# Substitutions in a nanobody modelled against a Deinococcus HEPN domain-containing protein

A phenylalanine surrounded by acidic side chains was the most distinctive residue of this helical site on the target, a HEPN domain-containing protein from Deinococcus. The binder was a nanobody (VHH). All structures and effects on binding described here came from computational prediction, not from experiment.

Target sequence: MTPFEKARISLQAALQLLKASPSAQAHNQVVHHLHDAHDLIRPETKSGSTGQPFEPLKPKLLSFSQYQRHATEARDHTQEALDELEFMLEEGISAEWVNSIADSIHEAYEKL

Starting nanobody sequence: EVQLVESGGGLVQAGGSLRLSCVASGIQDEGYLKAWYRQPPGNERDWVATIALYHTLYADSVKGRFTVSRDNAKNTLYLQMNSLEPEDTATYYCWDFYQRIWGQGTLVTVSS

Residues were numbered sequentially along each chain, without an antibody numbering scheme. In the starting model, target Phe87 lay against binder Leu33, Ala35, Trp47, Thr50 and Phe97. CDR2 reached target residues including Asp76, Glu80 and Glu84, while CDR3 met Asp83, Glu86 and Glu90. Each round was built on and compared with the working design, meaning the best-ranked sequence up to that point.

## CDR3 and target Asp83 to Glu90

In round 1, the CDR3 substitution p.Phe97Arg ranked worse than the starting design. The phenylalanine had rested against target Glu86 and Phe87, whereas arginine formed salt bridges with Glu86 and Glu90. Neighbouring binder Tyr98 also lost its hold on target Asp83. The new charge pairs apparently did not make up for the lost aromatic contacts.

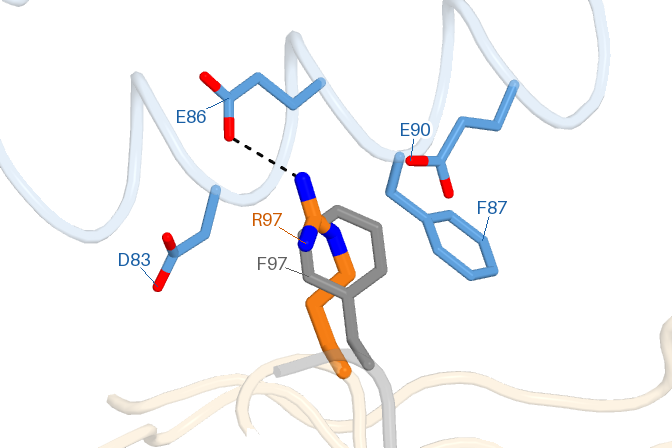
Binder p.Phe97Arg near target Asp83, Glu86, Phe87 and Glu90, with the old side chain in gray, the new one in orange and target residues in blue. Here and below, any dashes link polar atoms that lie close in one sampled model; the text goes by what most predictions agree on, which may be fewer bonds.

Round 2 introduced p.Tyr98Val, which was predicted to weaken binding greatly. Tyrosine had both packed against target Asp83 and hydrogen-bonded to it. Valine, shorter and without a hydroxyl, kept no consistent contact, and binder Ala35 also parted from target Phe87.

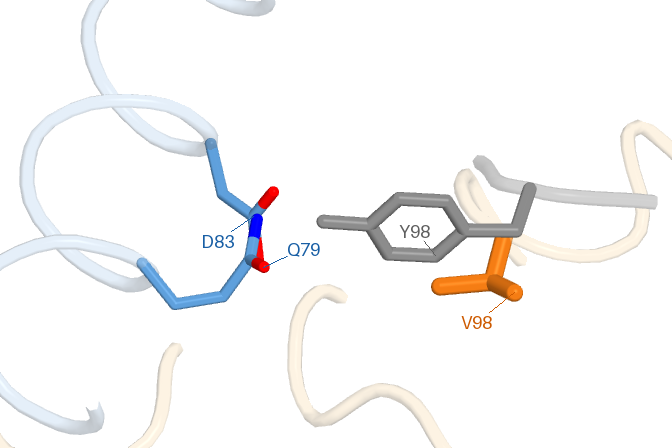
Binder p.Tyr98Val beside target Gln79 and Asp83.

With p.Arg100Leu in round 3, predicted binding was far weaker. Arginine had formed a salt bridge with target Glu90, which an uncharged leucine could not supply. The variant could not be placed reliably on the target, so the missing charge was only a likely explanation. The starting sequence remained the working design.

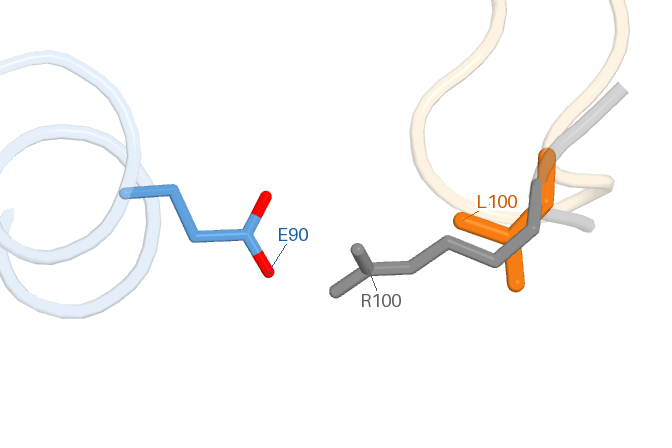
Binder p.Arg100Leu with target Glu90.

## CDR2 and the residues around target Phe87

In round 4, the CDR2 substitution p.Leu53Arg was predicted to strengthen binding. Arginine preserved the leucine's packing against target Asp76 and the backbone hydrogen bond to Glu80, and added a salt bridge with Asp76. Its long aliphatic stem probably let it gain a charge pair without sacrificing contact. Arg53 entered the working design.

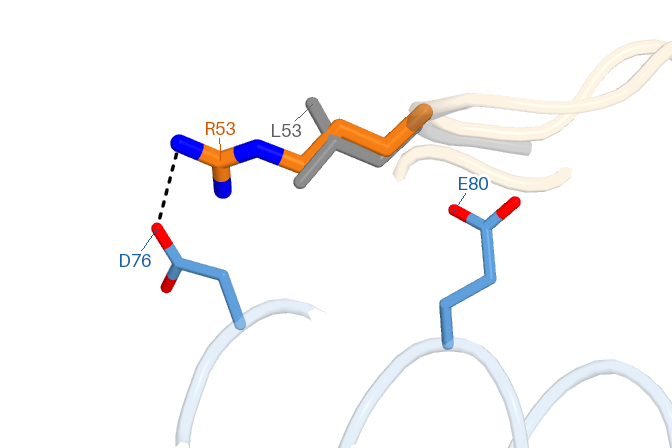
Binder p.Leu53Arg with target Asp76 and Glu80.

The round 5 variant, p.Thr50Phe in CDR2, underperformed in silico. Threonine had touched target Trp97 in the working design, while phenylalanine leaned on Phe87 instead. Binder Leu33 lost contact with target Phe87, binder Leu57 with target Glu96, and binder His55 its hydrogen bond to target Ser100. These losses suggested that the large ring displaced its neighbours.

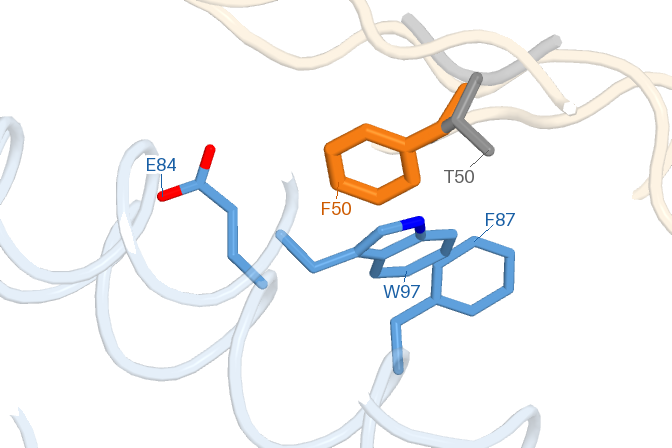
Binder p.Thr50Phe among target Glu84, Phe87 and Trp97.

Round 6 tested p.Tyr54Lys, also in CDR2, and it ranked far worse. The tyrosine had lain across target Asp76, His77 and Glu80, with its backbone hydrogen-bonded to Glu80. No dependable arrangement emerged for the variant. Despite the nearby acids, a flexible cation seemed a poor replacement for a flat ring.

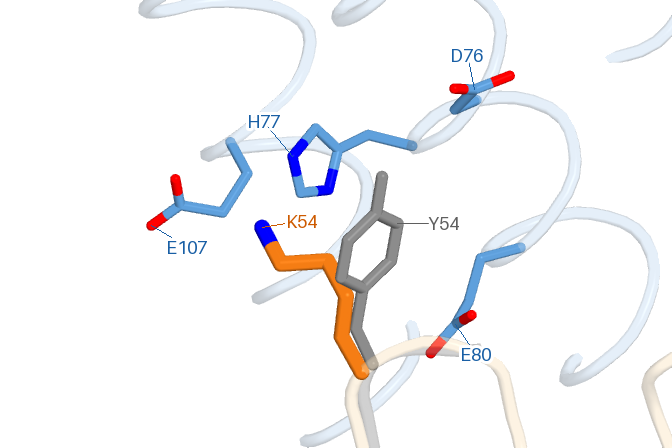
Binder p.Tyr54Lys, laid onto the earlier design's pose, near target Asp76, His77 and Glu80.

In round 7, p.Phe97Tyr in CDR3 gave what was expected to be a much weaker binder. The ring still met target Phe87, and a hydrogen bond to Glu86 replaced packing against that residue. This modest change in contacts did not explain so large a drop.

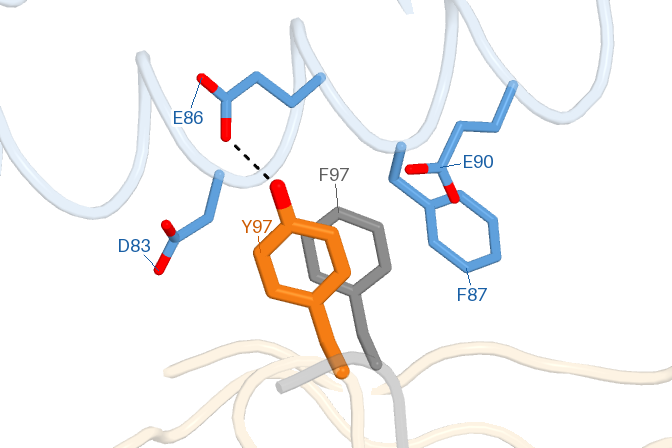
Binder p.Phe97Tyr with target Asp83, Glu86, Phe87 and Glu90.

For p.Tyr54Arg in round 8, predicted binding was much weaker. The substitution removed the ring that had covered target Asp76, His77 and Glu80, and the binding geometry became uncertain. As with lysine, positive charge appeared unsuited to position 54, although it had been favoured one residue earlier.

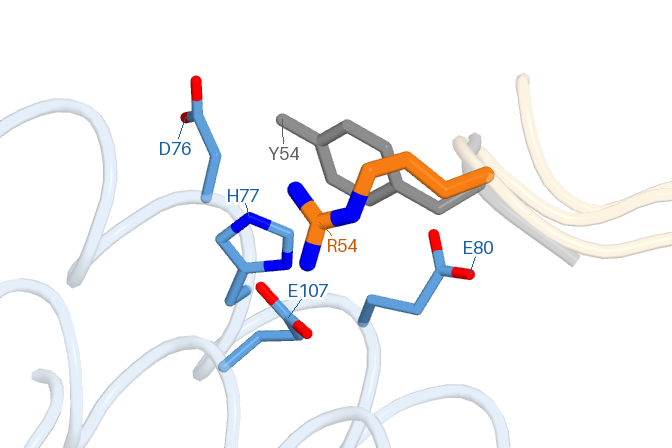
Binder p.Tyr54Arg, superimposed on the earlier design's pose, near target Asp76, His77 and Glu80.

Round 9 combined p.Thr50Ser and p.Tyr54Gln, and the pair ranked far worse. Serine removed a methyl group from the residue touching target Trp97, and glutamine removed the aromatic face next to Asp76, His77 and Glu80. The complex was not modelled with confidence. Loss of the ring fitted the earlier results, but the two effects could not be separated.

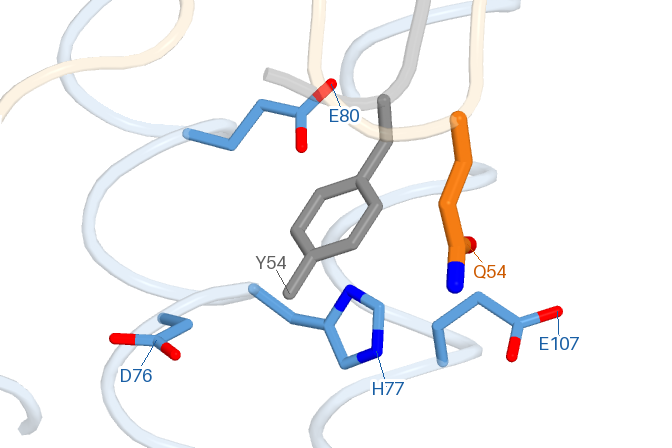
Binder p.Tyr54Gln near target Asp76, His77 and Glu80.

Round 10 combined p.Ala52Leu and p.Tyr54Phe, and this variant outperformed the working design in silico. Leucine extended the alanine's packing on target Glu80 to include Glu84. Phenylalanine kept all the tyrosine's contacts, suggesting that the hydroxyl was dispensable. Binder His55 meanwhile lost its hydrogen bonds to target Glu84 and Ser100. Neither substitution could be credited alone, and both were carried forward.

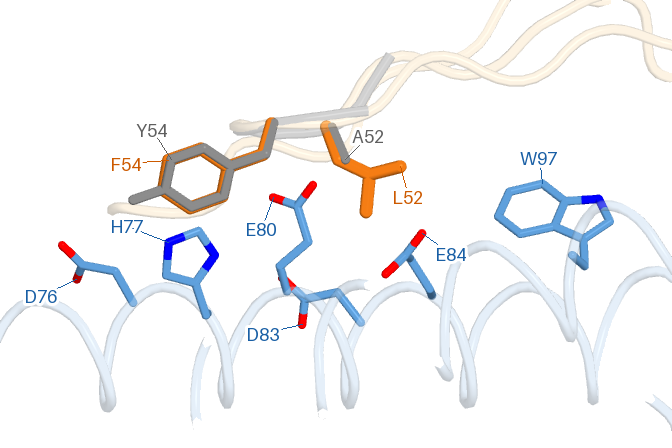
Binder p.Ala52Leu and p.Tyr54Phe with target residues including Asp76, His77, Glu80 and Glu84.

In round 11, the CDR1 substitution p.Leu33Lys was predicted to weaken binding sharply. Leucine had sat against target Asp83 and Phe87, and the lysine variant had no trustworthy placement. Burying a charge beside the target's ring may have cost more than pairing with Asp83 could return.

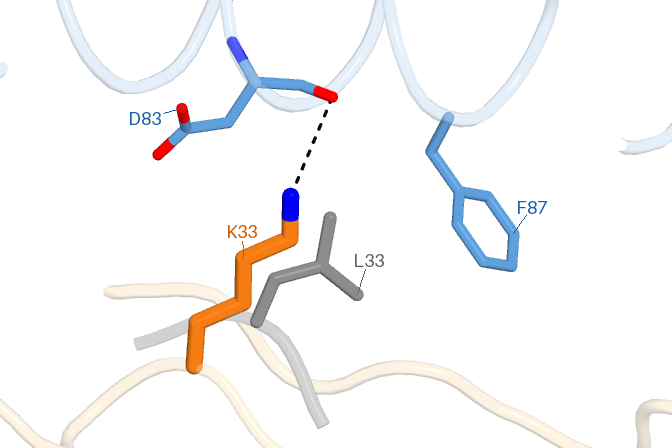
Binder p.Leu33Lys beside target Asp83 and Phe87.

Together, p.Leu52Asn in CDR2 and p.Trp95Phe in CDR3 ranked far worse in round 12. Asparagine exchanged packing on target Glu80 and Glu84 for hydrogen bonds to Glu84 and Ser100, while the smaller ring at position 95 lost the tryptophan's contact with target Phe87. Binder Leu33 also left Phe87, and framework Tyr37 disengaged from target Glu91. Either substitution, or both, could have loosened the interface.

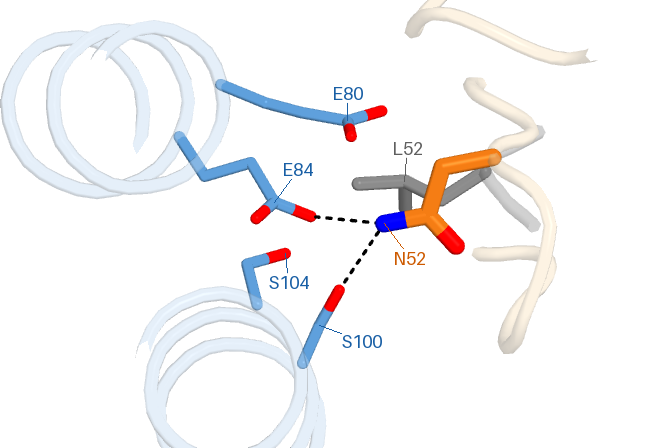
Binder p.Leu52Asn, with the old binder laid onto the new pose, near target Glu80, Glu84, Ser100 and Ser104.

Round 13 introduced p.Leu57His in CDR2, and predicted binding was far stronger. Leucine had packed against target Glu96, Trp97 and Ser100. Histidine retained the Trp97 contact and hydrogen-bonded to Glu84 and Ser100, although binder His55 lost its contacts with target Ser104. A ring able both to pack and to hydrogen-bond plausibly suited this partly aromatic, partly polar patch. His57 joined the working design.

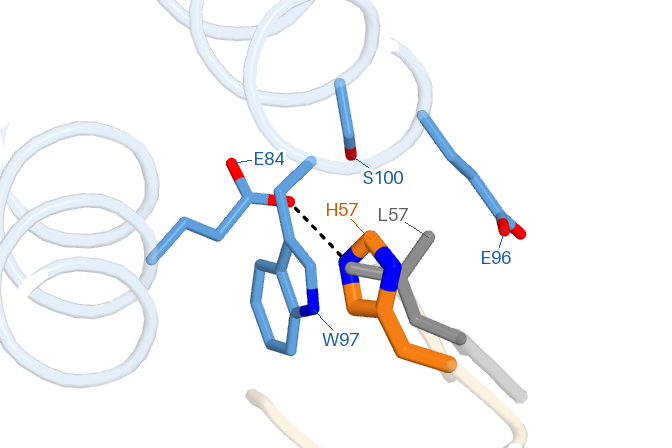
Binder p.Leu57His among target Glu84, Glu96, Trp97 and Ser100.

## CDR1 and the loops along the acidic helix

In round 14, p.Glu30Lys in CDR1 left predicted binding essentially unchanged. Neither side chain made persistent contact with the target, so a charge reversal outside the contact surface seemed to offer little, even against an acidic site. Glu30 was retained.

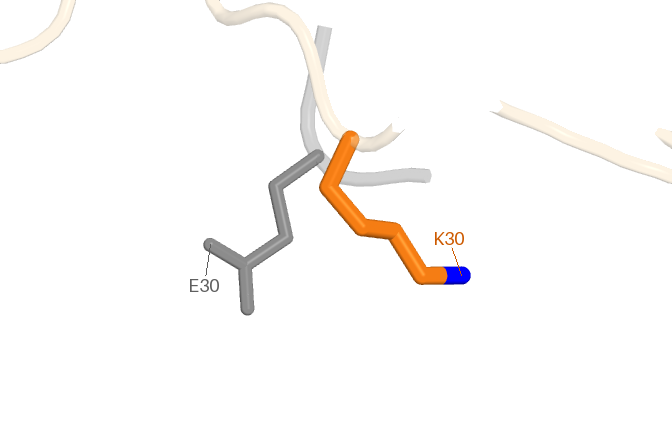
Binder p.Glu30Lys, with no target residue close enough to be drawn.

Round 15 applied p.Phe97Arg to the updated working design, where it ranked worse. Salt bridges with target Glu86 and Glu90 replaced packing on Glu86, Phe87 and Glu90. Binder Trp95 gained contact with target Phe87 as binder Ala35 lost it. Binder Arg100 also lost its salt bridge with Glu90, which suggested that the arginines competed for the same partner.

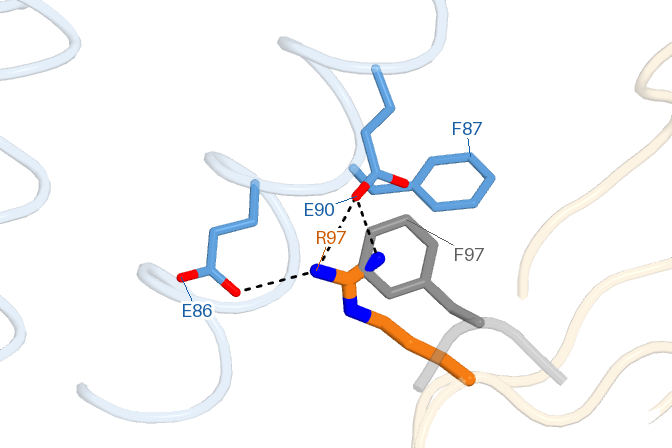
Binder p.Phe97Arg with target Glu86, Phe87 and Glu90.

The round 16 variant, carrying p.Phe54Ser and p.Arg100Lys, was expected to be a much weaker binder. Serine kept the backbone hydrogen bond to target Glu80 and bonded to it through the side chain too, but gave up the ring's packing. Lysine maintained the salt bridge with target Glu90. Elsewhere, binder His55 regained a hydrogen bond to target Glu84, and binder Leu52 lost a contact with target Asp83. The missing ring was the likelier cause, though it was not isolated.

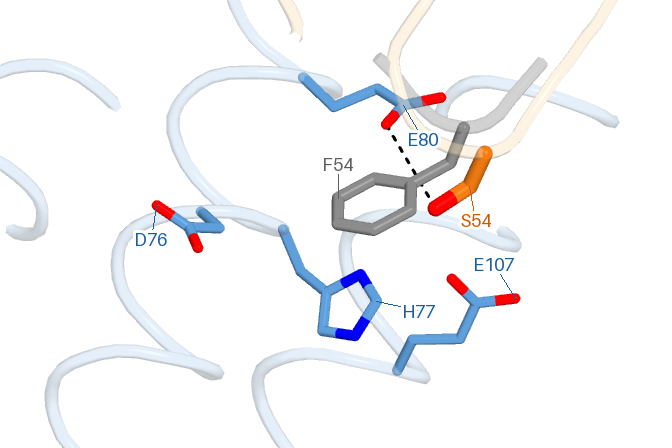
Binder p.Phe54Ser near target Asp76, His77 and Glu80.

In round 17, p.Arg53Tyr with p.Tyr98Leu underperformed in silico. Tyrosine at position 53 preserved packing on target Asp76 and the backbone bond to Glu80, but could not form the salt bridge. Leucine at position 98 lost both the hydrogen bond and the packing with target Asp83. Each removed a polar partner of an aspartate, and their shares of the loss were unresolved.

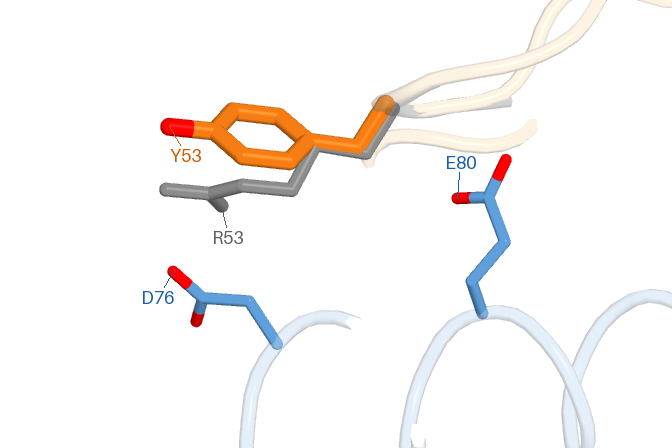
Binder p.Arg53Tyr with target Asp76 and Glu80.

Round 18 tested p.Phe97Ala, which was predicted to weaken binding. The methyl group no longer reached target Glu86, Phe87 or Glu90, and binder Tyr98 lost its hydrogen bond to target Asp83. The phenyl ring may therefore have helped position its neighbour as well as covering the helix.

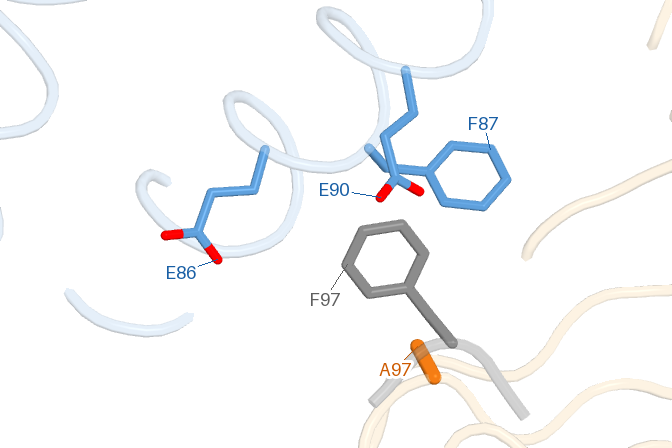
Binder p.Phe97Ala near target Glu86, Phe87 and Glu90.

In round 19, the combination of p.Leu33Phe and p.Leu52Tyr ranked far worse. Binder Leu33 had fitted against target Asp83 and Phe87, and Leu52 against target Glu80, Asp83 and Glu84. Crowding by the larger rings was plausible, but without a reliable model of the complex it could not be confirmed or assigned to either position.

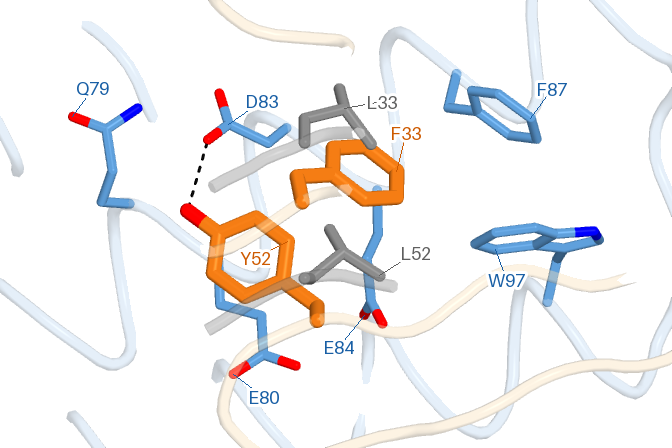
Binder p.Leu33Phe and p.Leu52Tyr with target residues including Glu80, Asp83, Glu84 and Phe87.

## The interface as a whole

The best design was that of round 13, carrying p.Ala52Leu, p.Leu53Arg, p.Tyr54Phe and p.Leu57His, all in CDR2. It ranked far better than the starting nanobody, and its interface was predicted with confidence.

Final nanobody sequence: EVQLVESGGGLVQAGGSLRLSCVASGIQDEGYLKAWYRQPPGNERDWVATILRFHTHYADSVKGRFTVSRDNAKNTLYLQMNSLEPEDTATYYCWDFYQRIWGQGTLVTVSS

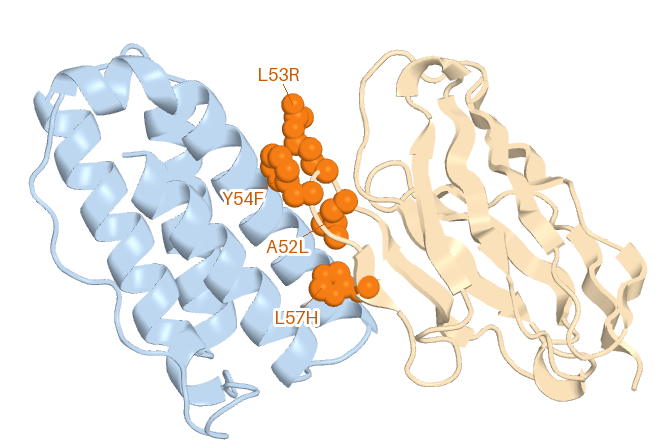
The whole final complex, with the target in pale blue, the binder in pale orange and side chains that differ from the start as orange spheres.

The predictions favoured a binder that enclosed target Phe87 in uncharged side chains of fitting size: leucine at position 33, a compact threonine at 50 and phenylalanine at 97, alongside Ala35 and Trp47, which were never varied. In CDR2 they favoured arginine at 53 for target Asp76, an aromatic ring at 54 over target Asp76, His77 and Glu80, and histidine at 57 for target Glu84, Trp97 and Ser100. Leucine at 52 was supported only jointly with Phe54. In CDR3, they favoured keeping Tyr98 against target Asp83 and Arg100 against target Glu90.

The changes to avoid, according to the predictions, were a bulky ring at position 50, added bulk at 33 and 52 together, even an extra hydroxyl at 97, and removal of the rings at 54, 97 or 98. Acidic as the site was, positive charge at 33, 54 or 97 also ranked worse. New salt bridges and hydrogen bonds were favoured where the side chain went on packing against the target, as at positions 53 and 57.